Mutating an antibody against the glucitol operon activator

The target, Escherichia coli glucitol operon activator protein: MVSALITVAVIAWCAQLALGGWQISRFNRAFDTLCQQGRVGVGRSSGRFKPRVVVAIALDDQQRIVDTLFMKGLTVFARPQKIPAITGMHAGDLQPDVIFPHDPLSQNALSLALKLKRG

The starting antibody Fv: VH: QVQLQQSGPRLVRPSQTLSLTCAISGDSINKYLVAWSWIRQSPSRGLEWLGRTYLLRRWLNDYAVSVKSRITVNPDTSRNQFTLQLNSVTPEDTALYYCARIELKVEPDDPLTEYWGQGTLVTVSS VL: QSALTQPASVSGSPGQSITISCTGTSSDIGRFDEVSWYQQHPDKAPKVLLYEVSKRPSGVSSRFSGSKSGNTASLTISGLQAEDQADYHCSSYTSGYEWVFGGGTKLTVL

This is the structural model for those sequences.
């Protein structure tokens, strides 16, 4: 009885670690692809008790968005996505509140990504 | 209900400027995240995206590479319409021209809507 | 000459499922998830059936589904009906910051 409960708990814990590792691996592959395309700005929301939002944008030499990475979620099941609507737009013309009118966490993440901290 | 009504000449001579107008009813042109677009269709080339205008910080334009040197798409906010100008036309520009309202969706849960005009057949010949 | 390759025609009988392919490159279909499918009846404007590879607008039947693998997108029409007889066009965003279309596919319902 006790050994069966311990076995189930170990399997569940290992599954959670594997899912987390898989999520990180998918994100890293998507981010590496993004970095190969140009200069990348990254922004993310703070706080462990809120949905995590990561926005990354890749820019060409004319400050056009050539690719994006968007990930939002509280769990290991969140997946990298793209924001195709803004691809090809000039970064200087974007307004985060216009892009994400009802999502303050995504607004903040995009705003930070647009600042393109070089340091 | 959103409707797009096209107008403009059906015959244009080579080297002249093709000008078409798309009037919007049931919606305002002054919307964020809407691409006011022009697409043409010919038997030889099929559907071709020509360009768009859209509003963010200011009015912005994107044009297809093949026509970028000759095309202008302008909003007319006072008349709630947008226009296409294509300079220096040739018989190769003979096509059925459509205007379209295409939403630029960022949020995954929002449904897409697209509205197309009825089409205007423009012939470029002497 | 079309940037995206579609078969010129396909046919099927009522009730069957058919699939129309749209092949591009690593610079369009292979790179972006901005693939759309349009249905066009004679003398009518194109109507969007799918966008972002597989999403359906409101009012589009669930008989229409889409997918992509590598550089090829696919439109599948299940439960084929007589009114599905039309031209079908695919489109994709490209690395050149523009949209391109396939040559179109004429679907005949037998």

The site combines hydrophobic residues (Pro84, Met89, Val98, Ile99, Phe100) with polar ones (Arg64, Thr87, Asp93). Antibody residues are labelled heavy-chain or light-chain and numbered sequentially along each chain; unlabelled residues are the target's. All structures and binding outcomes here are computed, not measured. Each round mutates the baseline, the best design so far.

Q: Heavy-chain Tyr32 touches Val98, and heavy-chain Val106 touches Ile83, Ile99 and Phe100. What do tryptophan and lysine, respectively, do in their place?

A: Predicted binding is greatly reduced. No reliable pose emerges. Burying lysine's charge among hydrophobic residues may be costly, though the tryptophan could also matter.

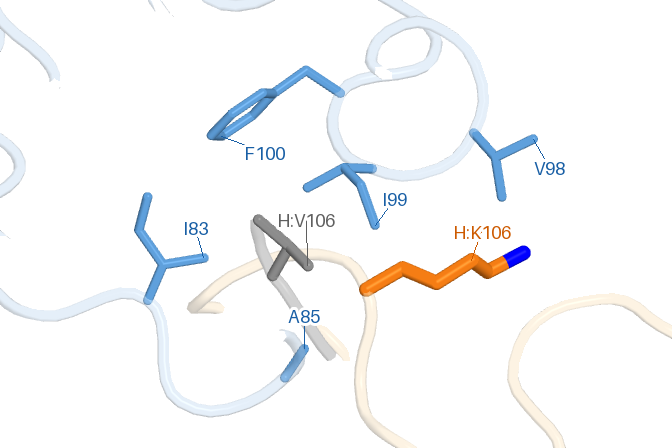
Lysine (orange) in place of heavy-chain Val106 (gray), with target Ile83, Ile99 and Phe100 (blue). Each close-up shows one of several predicted models, with close polar atoms joined by dashes; the text counts only contacts that most of the models share.

Q: What about isoleucine in place of heavy-chain Leu33, which contacts Val98 and Ile99, with phenylalanine in place of heavy-chain Leu104, which grazes Ala85 and Met89?

A: The pair is expected to hurt. Placement is uncertain, but both mutations stay hydrophobic, suggesting that shape matters.

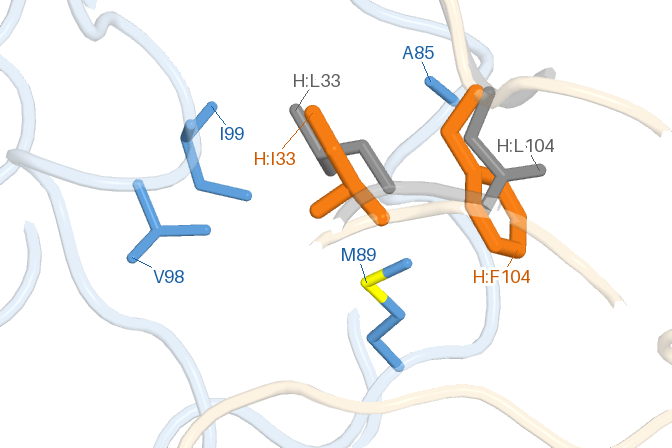
New heavy-chain Ile33 and heavy-chain Phe104, with Ala85, Met89, Val98 and Ile99.

Q: Heavy-chain Tyr32 touches Val98, heavy-chain Leu56 touches Met89 and Asp93, light-chain Arg31 hydrogen-bonds to Gln37, and light-chain Tyr93 to Thr87's backbone. What if proline, glutamine, tyrosine and phenylalanine take their respective places?

A: The calculation strongly disfavors this. Without a trustworthy pose, the cause stays unclear.

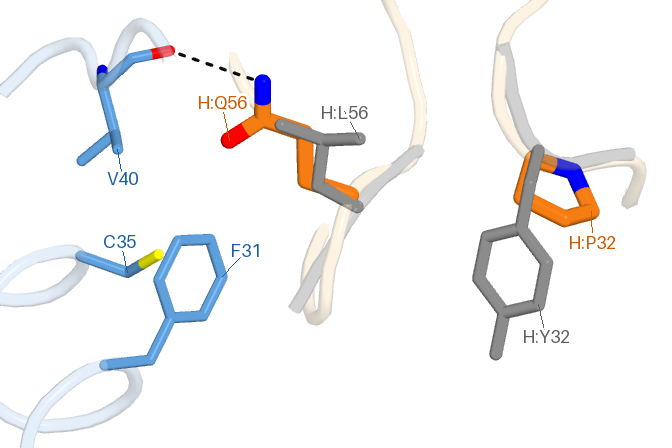
New heavy-chain Gln56 and heavy-chain Pro32, old binder overlaid, with Phe31, Cys35 and Val40.

Q: What follows from tyrosine in place of light-chain Arg31, Gln37's partner, and arginine in place of light-chain Tyr97, which hydrogen-bonds to Asp60 and touches Arg64, Val66 and Gly88?

A: Predicted binding is essentially unchanged, and the baseline stays. The new tyrosine makes little contact, while the new arginine hydrogen-bonds to the Ala85 and Thr87 backbones, perhaps offsetting the losses.

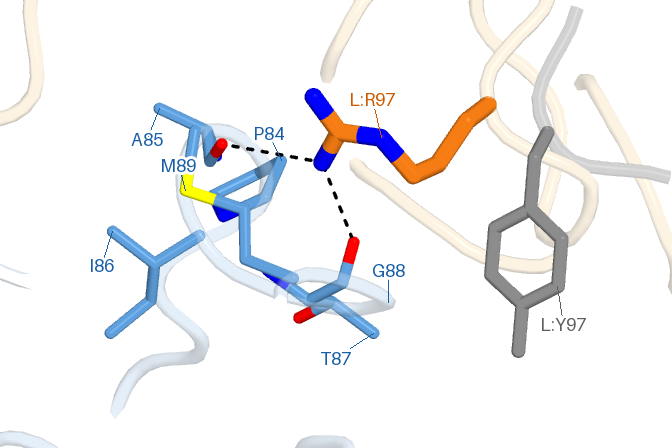
New light-chain Arg97, old binder overlaid, with Ala85, Thr87 and Met89.

Q: Suppose tyrosine in place of light-chain Arg31 instead accompanies glutamine in place of heavy-chain Leu56, which rests on Met89 and Asp93?

A: Predicted binding is reduced. Glutamine hydrogen-bonds to Gln95's backbone and tyrosine meets Val66, but losing the Gln37 bond and heavy-chain Leu33's contact with Ile99 may outweigh this.

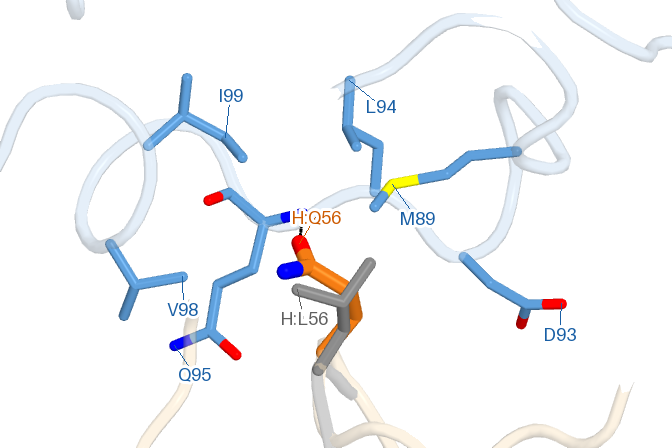
Glutamine in place of heavy-chain Leu56, with Met89, Leu94 and Gln95.

Q: How does tryptophan fare in place of heavy-chain Leu33, beside Val98 and Ile99?

A: It is probably disfavored by the calculation. The ring additionally reaches Ala85, Ile86 and Met89, and a hydrogen bond to Val98's backbone appears, so contacts do not explain the result.

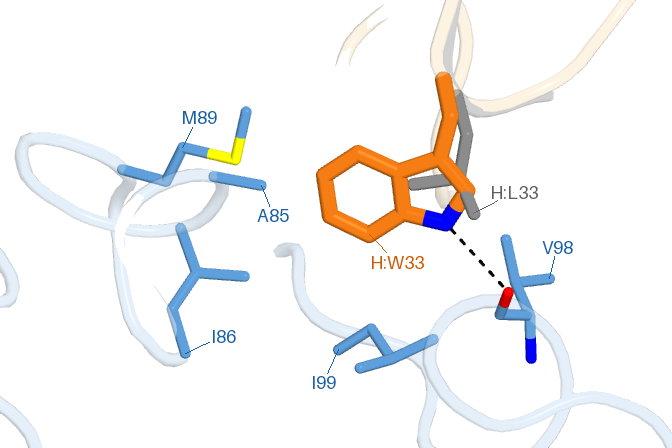
Tryptophan in place of heavy-chain Leu33, with Ala85, Met89 and Val98.

Q: What if glutamine in place of heavy-chain Leu56, on Met89 and Asp93, joins proline in place of heavy-chain Lys105, which brushes Ala85?

A: Predicted binding is greatly improved, and both mutations enter the baseline. Glutamine touches Met89 and Leu94 and hydrogen-bonds to Gln95's backbone. Backbone hydrogen bonds link the proline to Ala85 and heavy-chain Arg57 to Asp93. Proline may stiffen its loop in a suitable shape, though neither mutation is tested alone.

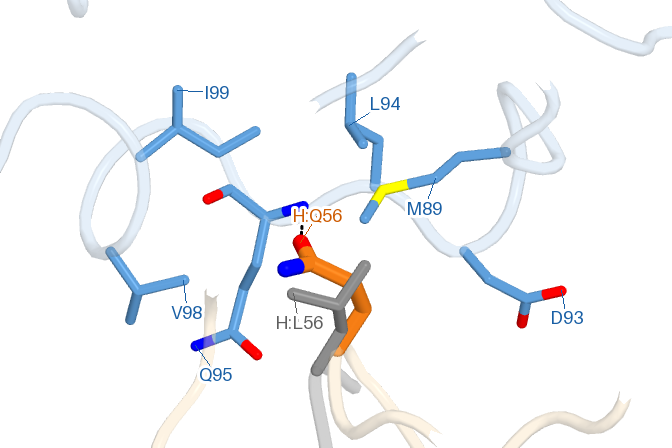
Glutamine in place of heavy-chain Leu56, with Met89, Leu94 and Gln95.

Q: What comes of leucine in place of both heavy-chain Gln56, bonded to Gln95, and light-chain Tyr93, lying against Thr87?

A: This is expected to hurt. Thr87 contact persists, but the Gln95 bond disappears, as do heavy-chain Arg57's bonds to Asp93 and Leu94, suggesting that this backbone network matters.

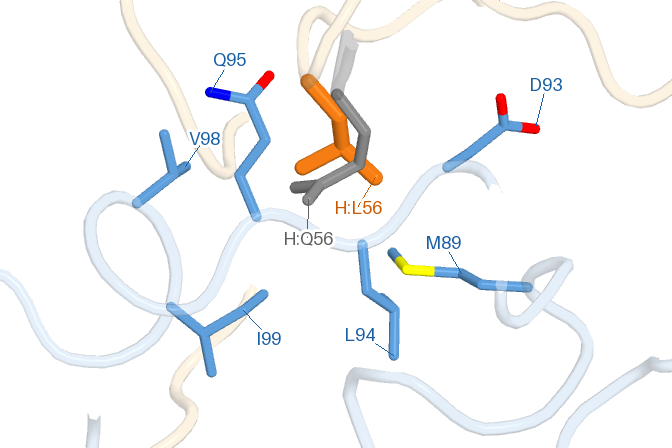
Leucine in place of heavy-chain Gln56, with Met89, Asp93 and Gln95.

Q: How about valine in place of heavy-chain Tyr32, on Val98, and phenylalanine in place of light-chain Glu52, on Pro84?

A: The calculation disfavors them. Both positions keep their partners, but heavy-chain Lys68 now approaches Arg64, possibly adding repulsion.

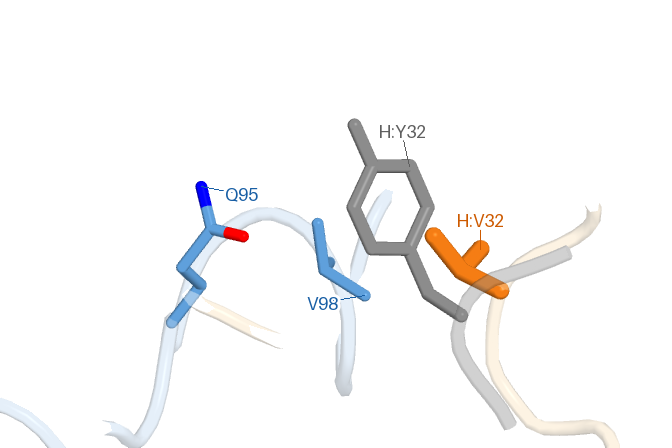
Valine in place of heavy-chain Tyr32, with Gln95 and Val98.

Q: What happens with lysine in place of heavy-chain Pro105, backbone-bonded to Ala85, and leucine in place of light-chain Tyr93, on Thr87?

A: Predicted binding is sharply reduced, with no dependable pose. The same leucine appeared in a milder loss earlier, hinting that proline's rigidity matters.

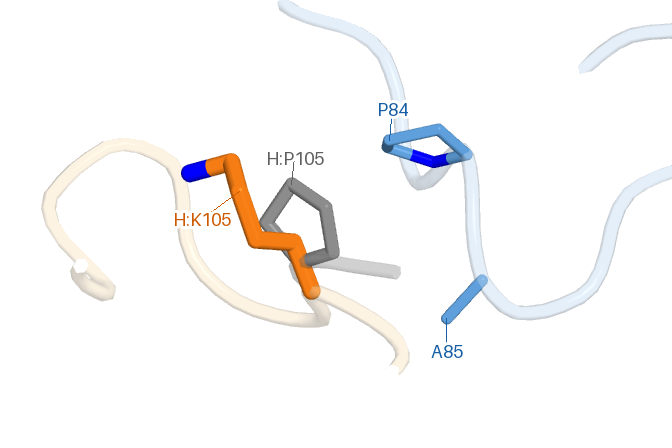
Lysine in place of heavy-chain Pro105, with Pro84 and Ala85.

Q: Heavy-chain Glu107 touches Phe100 and lies near Asp103. What does leucine do in its place?

A: It is expected to help and joins the baseline. Leucine settles against Phe70, plausibly trading repulsion between two acids for hydrophobic contact.

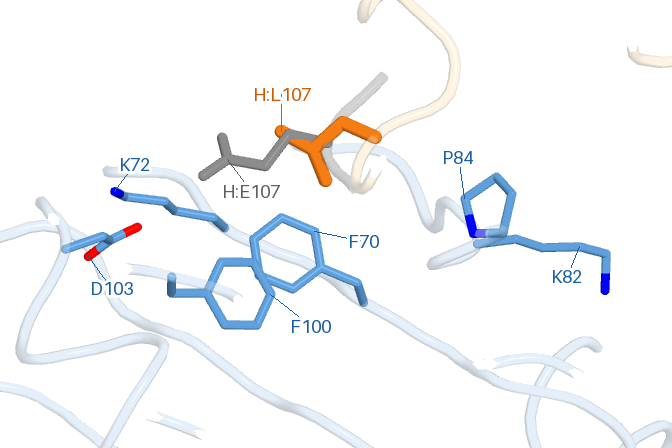
Leucine in place of heavy-chain Glu107, with Phe70, Phe100 and Asp103.

Q: And histidine in place of light-chain Glu34, which scarcely reaches Pro84?

A: Predicted binding is about the same, so the baseline stands. Histidine contacts Pro84 and hydrogen-bonds to Thr87, but heavy-chain Gln56 cedes its Gln95 bond to heavy-chain Tyr32; gains and losses may cancel.

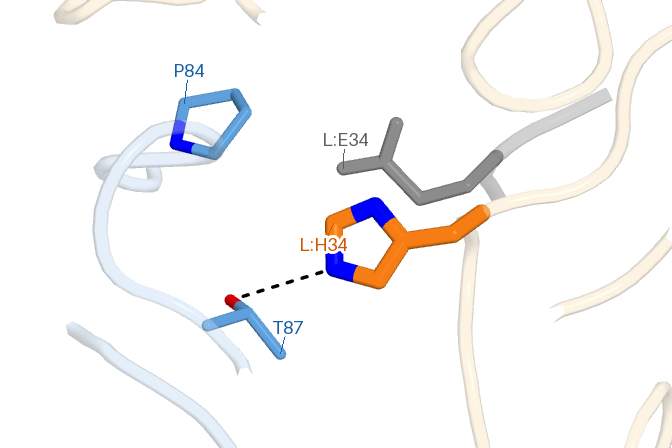
Histidine in place of light-chain Glu34, with Pro84 and Thr87.

Q: Light-chain Phe32 touches Val66 and Thr87, light-chain Glu34 skims Pro84, light-chain Val35 lacks steady target contact, and light-chain Tyr93 touches Thr87 and Gly88. What do tyrosine, histidine, isoleucine and leucine do in their respective places?

A: Predicted binding is slightly improved, and all four carry forward. Tyrosine hydrogen-bonds to Val66's backbone and histidine to Thr87; leucine retains Thr87, while isoleucine stays off the interface. The added bonds may contribute, but this round cannot apportion credit.

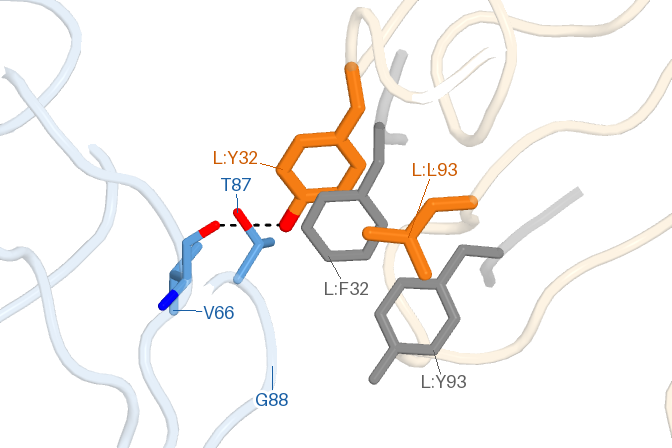
New light-chain Tyr32 and light-chain Leu93, with Val66, Thr87 and Gly88.

Q: Heavy-chain Tyr32 touches Val98, heavy-chain Arg58 salt-bridges Asp93, heavy-chain Leu104 touches Ala85, and light-chain His34 bonds to Thr87. What if proline, threonine, tyrosine and serine take their respective places?

A: The set is strongly disfavored by the calculation. Proline keeps Val98, but the others make only glancing contact. Losing the salt bridge and hydrogen bond likely contributes.

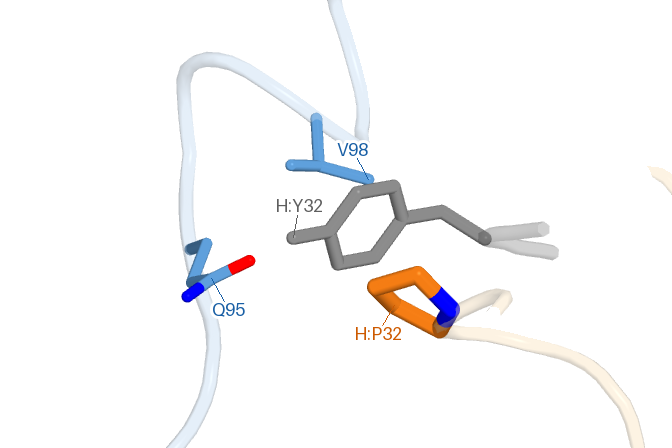
Proline in place of heavy-chain Tyr32, with Gln95 and Val98.

The best design overall is: VH: QVQLQQSGPRLVRPSQTLSLTCAISGDSINKYLVAWSWIRQSPSRGLEWLGRTYLQRRWLNDYAVSVKSRITVNPDTSRNQFTLQLNSVTPEDTALYYCARIELPVLPDDPLTEYWGQGTLVTVSS VL: QSALTQPASVSGSPGQSITISCTGTSSDIGRYDHISWYQQHPDKAPKVLLYEVSKRPSGVSSRFSGSKSGNTASLTISGLQAEDQADYHCSSLTSGYEWVFGGGTKLTVL

It carries heavy-chain Gln56, Pro105 and Leu107, plus light-chain Tyr32, His34, Ile35 and Leu93. Its interface is confidently modelled, and predicted binding is greatly improved over the start.

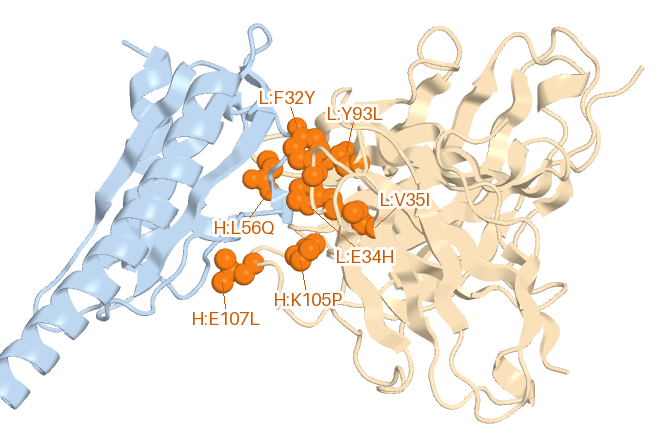
The final complex, target pale blue and antibody pale orange, with mutated side chains as orange spheres.

The predictions favor hydrogen bonds to the target's backbone: glutamine at heavy-chain 56 together with proline at heavy-chain 105, supported by heavy-chain Arg57. They favor retaining salt bridges from heavy-chain Arg58 to Asp93 and heavy-chain Asp62 to Arg64. The hydrophobic surface of Phe70, Val98, Ile99 and Phe100 suits tyrosine at heavy-chain 32 and modest aliphatic side chains at heavy-chain 33, 106 and 107. Hydrogen-bonding rings at light-chain 32 and 34 belong to a slightly favored combination. The predictions argue against an acid near Asp103 and, less certainly, against charge at heavy-chain 106 or extra bulk at heavy-chain 33 and 104.